The target was a DUF4847 domain-containing protein from Bacteroides.

Target sequence: MKYKYLLLLLLMLPFVSGCNDSDDVNGIFTGKVWKLTYITKKNEHKPYDFWGDKDKYEQSIKNYINKEGAYTIKFEGETTDNVISGKFSGTLLSHSYTGTWSANGESNAFSASVKGSENDPLGFSNKFVEGLNRATSYKGNYDNLFIYYKDEGGRELCLVFHVDKDNNK

Starting minibinder sequence: QRREELEREKEEILDLFMELMFENEEFDEALLARIKANGLNSAEEQMLAFAEFNREMQEMMFEMFRMIDEEAEEEEQQ

Nothing was measured in the lab: every structure and every effect on binding was computed.

## Trial 1: Leu14Tyr

The Leu14Tyr change was predicted to hurt binding greatly against the baseline, the best design so far, here the starting sequence. In binder helix 1, Leu14 rested against target Lys62. Tyrosine kept that contact and added a backbone hydrogen bond, but binder Asp15 lost its salt bridge to Lys62, and binder Met18 left target Glu58 and Ile61. The larger ring probably disturbed its neighbors.

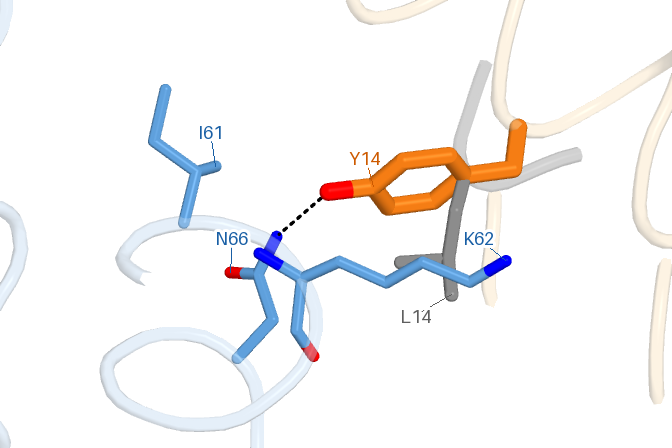
Leu14Tyr with target Ile61, Lys62 and Asn66, showing the old side chain in gray, the new in orange and target residues in blue. Dashes in these pictures mark polar contacts in a single prediction; only those that persist from model to model count as bonds in the text.

## Trial 2: Asn54His

Predicted binding by the Asn54His variant trailed that of the baseline. In binder helix 3, histidine lay against target Tyr38 as asparagine had, and added a hydrogen bond to the backbone of target His45. The contacts did not explain the decline.

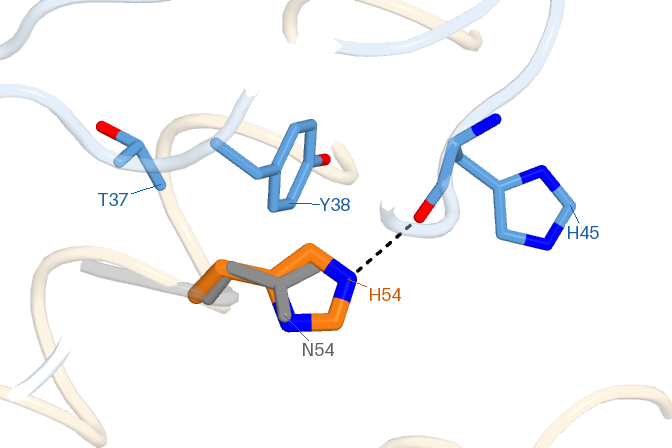
Asn54His with target Thr37, Tyr38 and His45.

## Trial 3: Ala43Phe

The Ala43Phe variant's modelled affinity seemed lower than the baseline's. Ala43, in binder helix 3, fitted against target Asn43, whereas phenylalanine only grazed it. A bulky hydrophobic ring may have been a poor match for this polar loop.

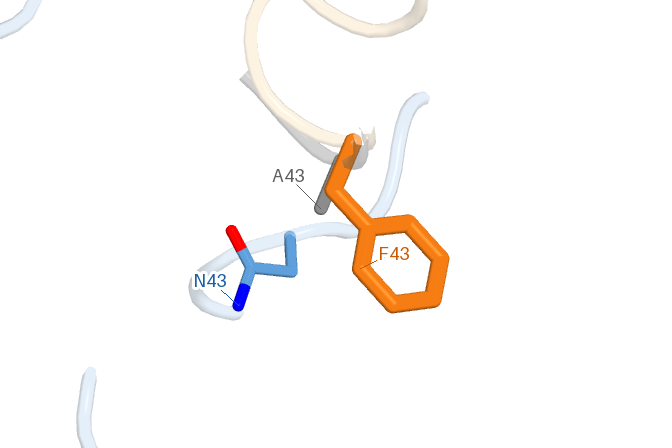
Ala43Phe with target Asn43.

## Trial 4: Phe53Trp

In the predictions, Phe53Trp appeared to compromise binding. This position in binder helix 3 traded a faint contact with target Phe15 for equally faint ones with Leu10 and Leu13. Binder Gln58 also lost its hydrogen bond to the backbone of target Ile65, a possible cost of fitting the larger ring.

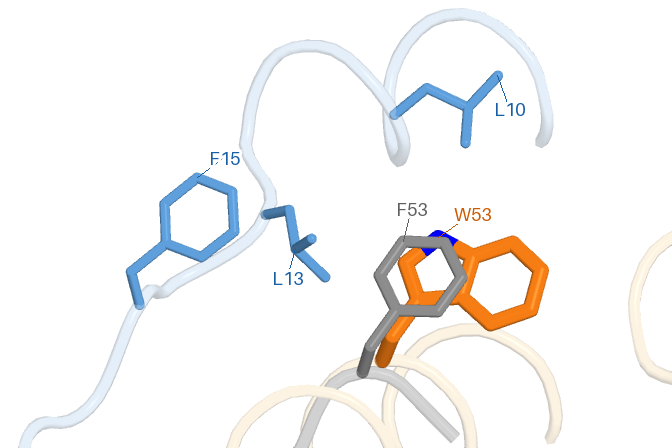
Phe53Trp with target Leu10, Leu13 and Phe15.

## Trial 5: Phe50Leu

Phe50Leu was computed to be a far worse binder. Leucine still met target His45 from binder helix 3, but other contacts gave way: binder Phe22 with target Tyr38, binder Ala49 with target Phe15, and binder Gln58 with the target Ile65 backbone. The aromatic ring may have supported the surrounding interface.

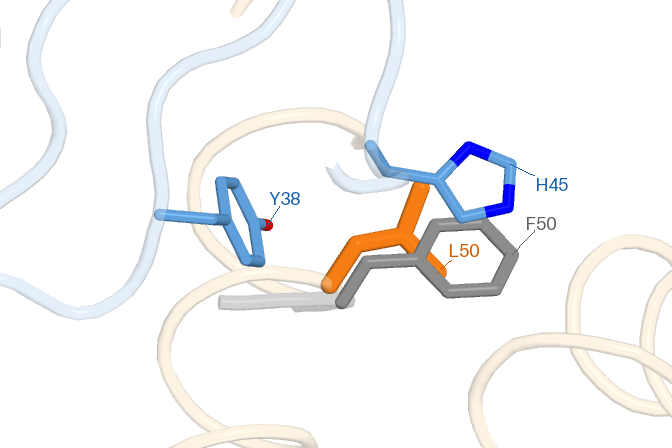
Phe50Leu with target Tyr38 and His45.

## Trial 6: Met60Leu

With Met60Leu, predicted binding stayed about level with the baseline, which was retained. The side chain, in binder helix 3, switched from target Leu10 to Leu9. Either hydrophobic residue apparently suited this leucine-rich stretch.

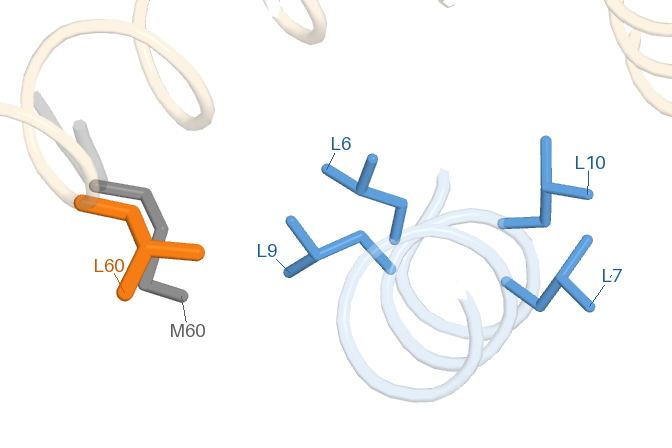
Met60Leu with target Leu6, Leu7, Leu9 and Leu10.

## Trial 7: Glu23Pro

The Glu23Pro change was predicted to hurt binding. Glu23, in binder helix 1, sat near the like charge of target Glu58, which proline scarcely reached. Despite that relief, binder Phe22 and Asp28 lost their packing against target Tyr38 and His45, respectively. Proline, lacking a backbone hydrogen bond donor, may have distorted the helix.

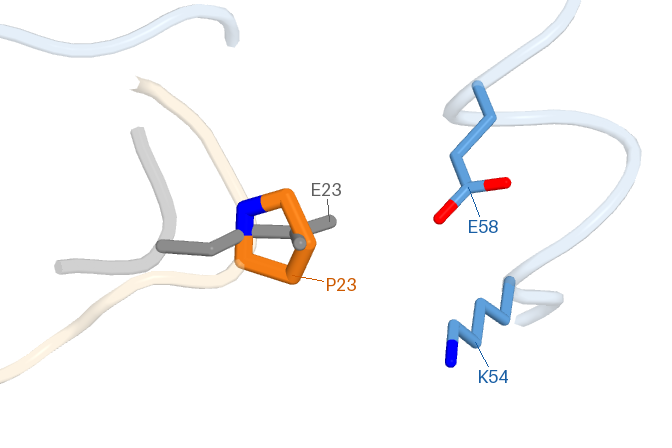
Glu23Pro with target Lys54 and Glu58.

## Trial 8: Gln58Thr

Modelled binding by the Gln58Thr variant fell far behind the baseline. From binder helix 3, Gln58 hydrogen-bonded to target Asn66, His162 and the Ile65 backbone. Threonine made no lasting contact, probably being too short to bridge these partners. Nearby, binder Met61 and Phe62 slipped off target Asn66 and Lys67, respectively.

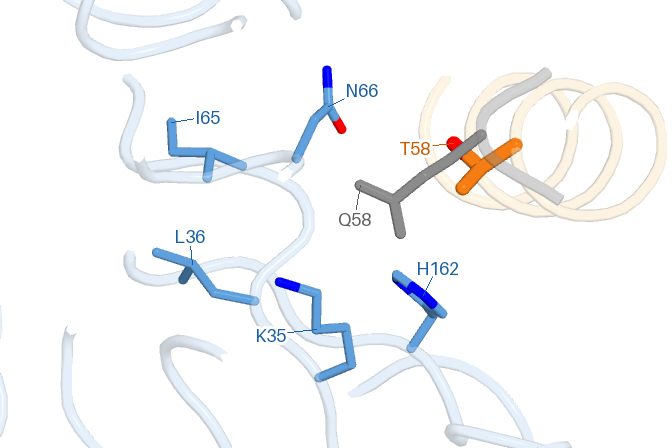
Gln58Thr with target Lys35, Leu36, Ile65, Asn66 and His162.

## Trial 9: Leu14Phe

The Leu14Phe variant's predicted affinity seemed lower than the baseline's. Phenylalanine reached beyond target Lys62 to Glu58 and Ile61, but the binder shifted. Its Asp15 exchanged the Lys62 salt bridge for an unfavorable approach to Glu58, and its Met18 left Glu58 and Lys62. As with tyrosine, the ring appeared to displace useful contacts.

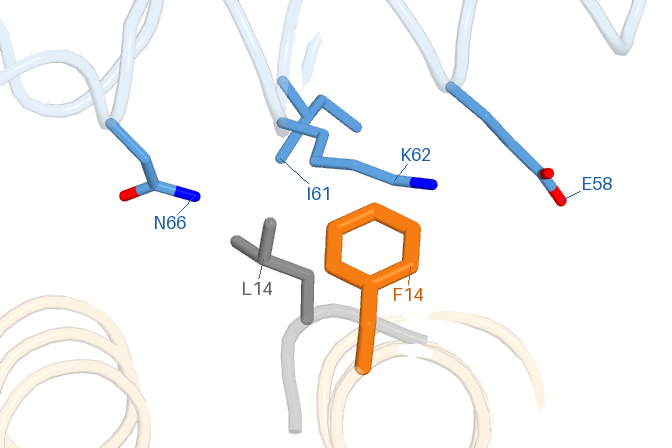
Leu14Phe with target Glu58, Ile61, Lys62 and Asn66.

## Trial 10: Glu71Asn

In the predictions, Glu71Asn appeared neutral, and it was not kept. Glu71, late in binder helix 3, formed a salt bridge with target Lys2 and a hydrogen bond with Tyr3. Asparagine held neither, suggesting that these contacts at the target's N-terminus contributed little.

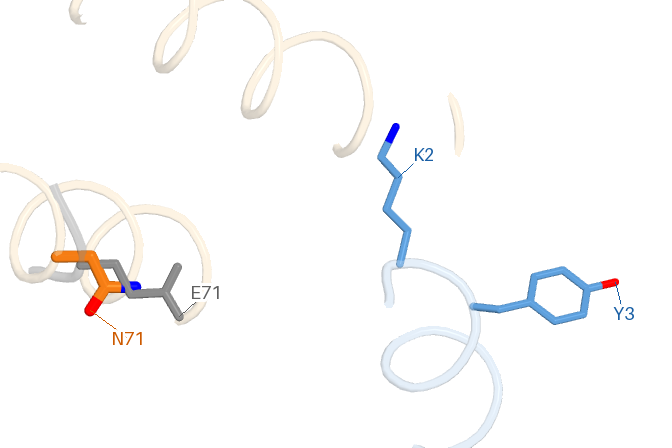
Glu71Asn with target Lys2 and Tyr3.

## Trial 11: Phe17His

Phe17His was computed to be a better binder and became the baseline. Phe17, in binder helix 1, only brushed target Leu7, while histidine hydrogen-bonded to target Asn66. A ring with polar nitrogens plausibly suited that amide neighbor. Binder Arg66 also gained a salt bridge to target Asp166, though this had appeared in earlier variants without any improvement.

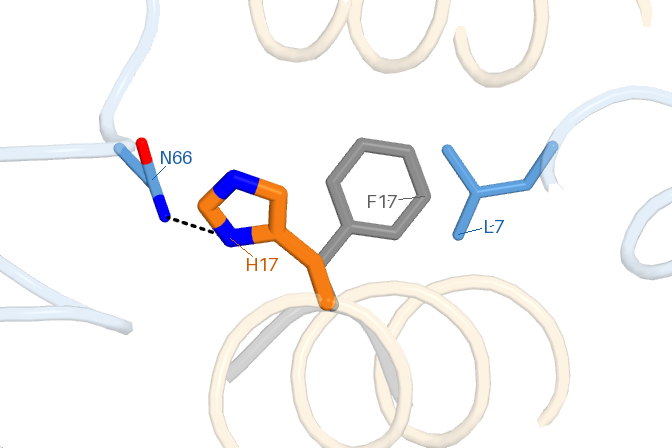
Phe17His with target Leu7 and Asn66.

## Trial 12: Arg55Gly

With Arg55Gly, predicted binding improved, and the design carrying Phe17His + Arg55Gly became the baseline. Arg55, in binder helix 3, lay against target His162 but close to the positive Lys165. Glycine made only glancing contact with target Thr37 and His162, while binder Gln58 now packed against His162 and binder Glu59 hydrogen-bonded to it. Removing bulk and charge repulsion probably let these neighbors settle in. The hydrogen bond from binder His17 to target Asn66 was lost, so it was not essential to this design.

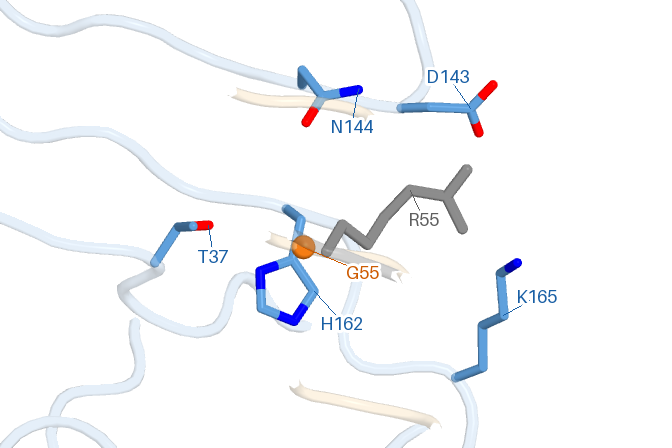
Arg55Gly with target Thr37, Asp143, Asn144, His162 and Lys165.

## Trial 13: Met18Phe

The Met18Phe change was predicted to be neutral for binding and was set aside. In binder helix 1, phenylalanine kept methionine's contacts with target Glu58, Ile61 and Lys62 and added Tyr57. Binder Glu23 gained a salt bridge to target Lys54 while binder Glu11 lost its bridge to Lys62, so gains and losses may have cancelled.

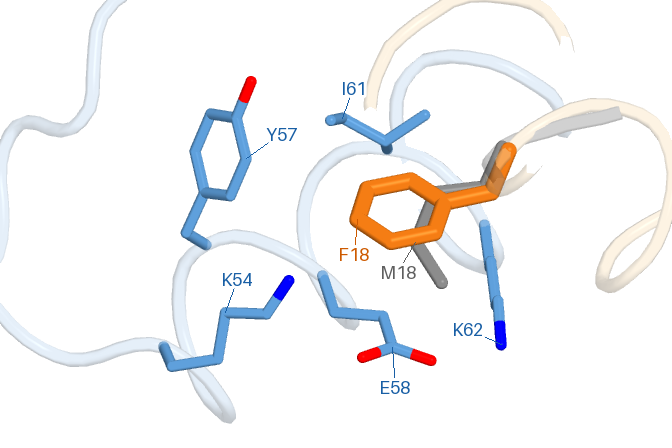
Met18Phe with target Lys54, Tyr57, Glu58, Ile61 and Lys62.

## Trial 14: Glu59Asp

Predicted binding by the Glu59Asp variant resembled that of the baseline, which stood. In binder helix 3, either acid packed against target His162 and hydrogen-bonded to it. The shorter aspartate avoided the negative charge of target Asp166 but remained near Asp164, with no net benefit.

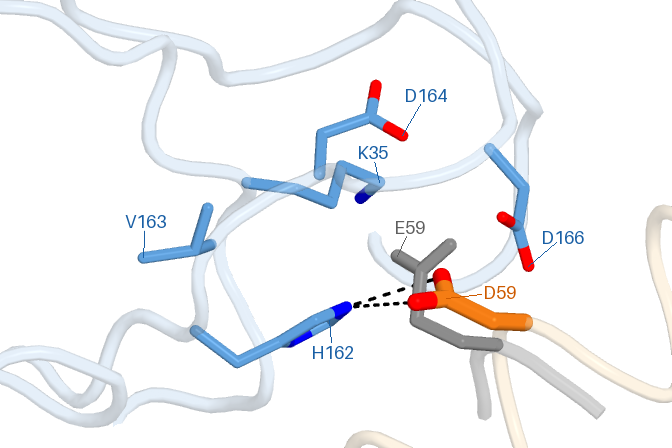
Glu59Asp with target Lys35, His162, Val163, Asp164 and Asp166.

## Trial 15: Leu14Tyr

Seemingly, Leu14Tyr lowered the modelled affinity of the newer baseline. Tyrosine lay against target Lys62, this time without a hydrogen bond, and binder Asp15 and Met18 lost their contacts with that lysine. Every aromatic substitution tried here had broken the Asp15 salt bridge, pointing to crowding.

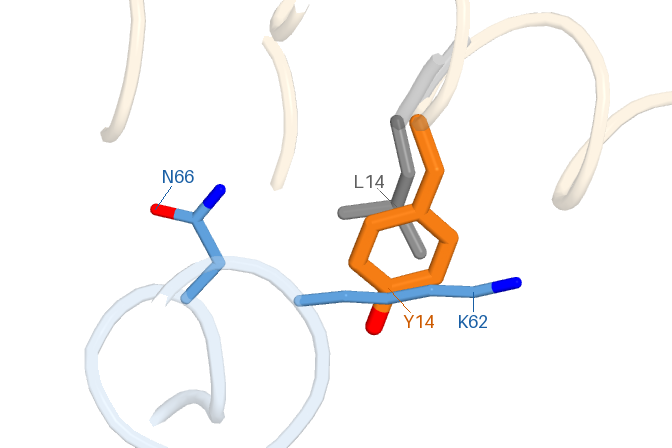
Leu14Tyr with target Lys62 and Asn66.

## Trial 16: Asp28Glu

In the predictions, Asp28Glu appeared neutral and was not carried forward. Asp28, in binder helix 2, both hydrogen-bonded to and rested on target His45. The longer glutamate kept the bond but traded the packing for a salt bridge with target Lys46, apparently an even exchange.

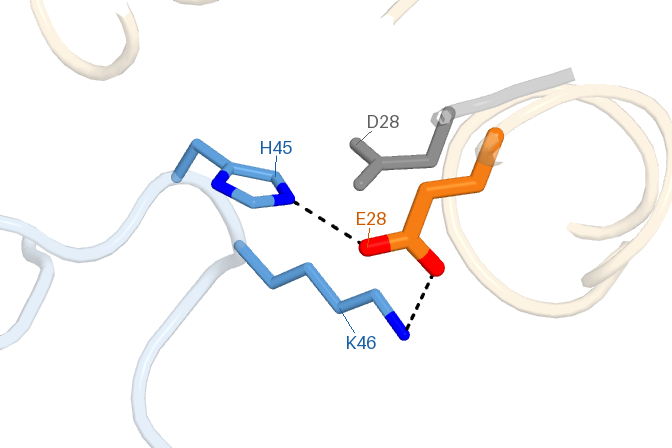
Asp28Glu with target His45 and Lys46.

## Trial 17: Phe50Tyr

Phe50Tyr was computed to bind about as well as the baseline and was not adopted. Tyrosine sat against target His45 just as phenylalanine had. Together with the earlier leucine result, this suggested that the aromatic ring mattered and an added hydroxyl was tolerated.

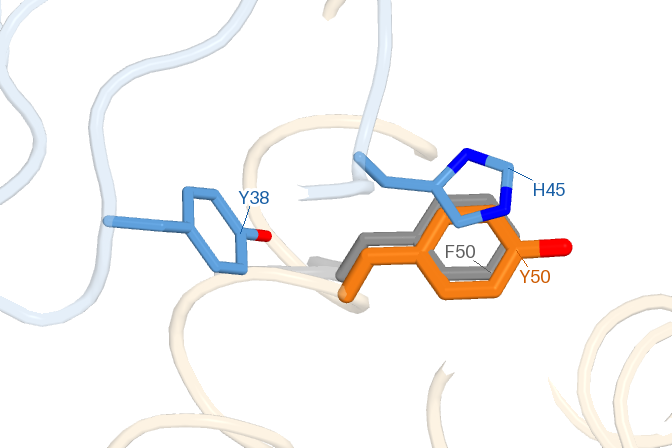
Phe50Tyr with target Tyr38 and His45.

## Trial 18: Ala49Gln

With Ala49Gln, predicted binding deteriorated sharply relative to the baseline. Ala49, in binder helix 3, had no consistent target contact in the baseline, although it had touched target Phe15 in the starting design. The variant could not be placed reliably on the target, leaving the cause uncertain. A long polar side chain may not have fitted there.

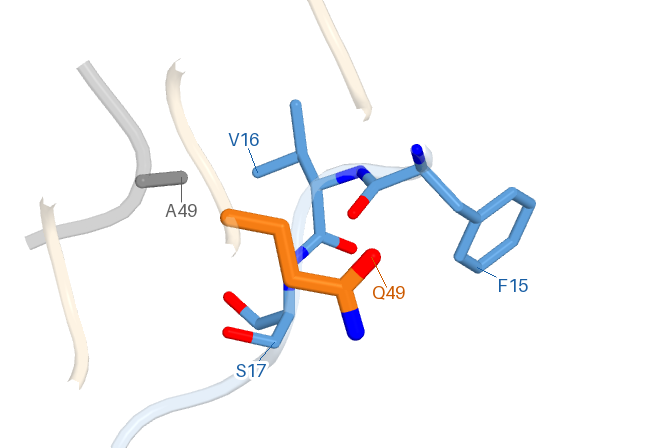
Ala49Gln laid onto the baseline's pose, with target Phe15, Val16 and Ser17.

## The final design

The best design carried Phe17His + Arg55Gly and was predicted to bind far better than the starting sequence, with a confidently modelled interface.

Final sequence: QRREELEREKEEILDLHMELMFENEEFDEALLARIKANGLNSAEEQMLAFAEFNGEMQEMMFEMFRMIDEEAEEEEQQ

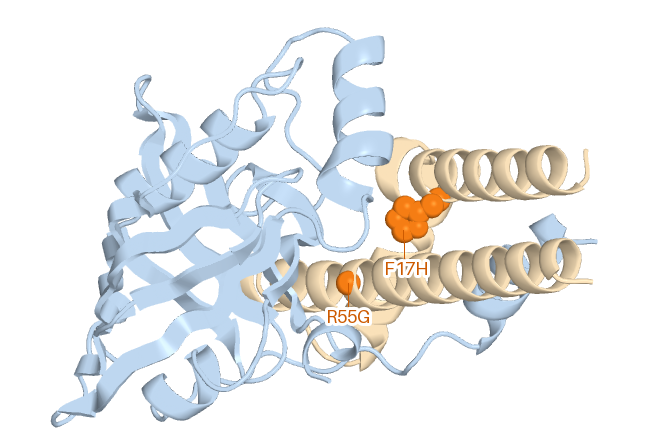
The final complex, with the target in pale blue, the binder in pale orange and the changed side chains as orange spheres.

## What the predictions favored

In binder helix 3, the predictions favored a long hydrogen-bonding side chain at 58, with glutamine linking target Ile65, Asn66 and His162. They preferred glycine to arginine at 55, near target Lys165, and an aromatic ring at 50, against target His45. Either acid served at binder 59, facing target His162, and at binder 28, facing His45.

In binder helix 1, they favored leucine at 14, which left Glu11 and Asp15 paired with target Lys62, along with histidine at 17 and methionine or phenylalanine at 18. Further packing came from binder Phe22 on target Tyr38, binder Met47, Leu48 and Ala51 on target Phe146, and binder Phe62 on target Asn66 through Glu68, though these positions were never varied.

The predictions disfavored aromatic rings at binder positions 14 and 43, proline at 23, glutamine at 49, leucine at 50, tryptophan at 53, histidine at 54 and threonine at 58. A new contact was often not enough, particularly when neighboring residues lost theirs.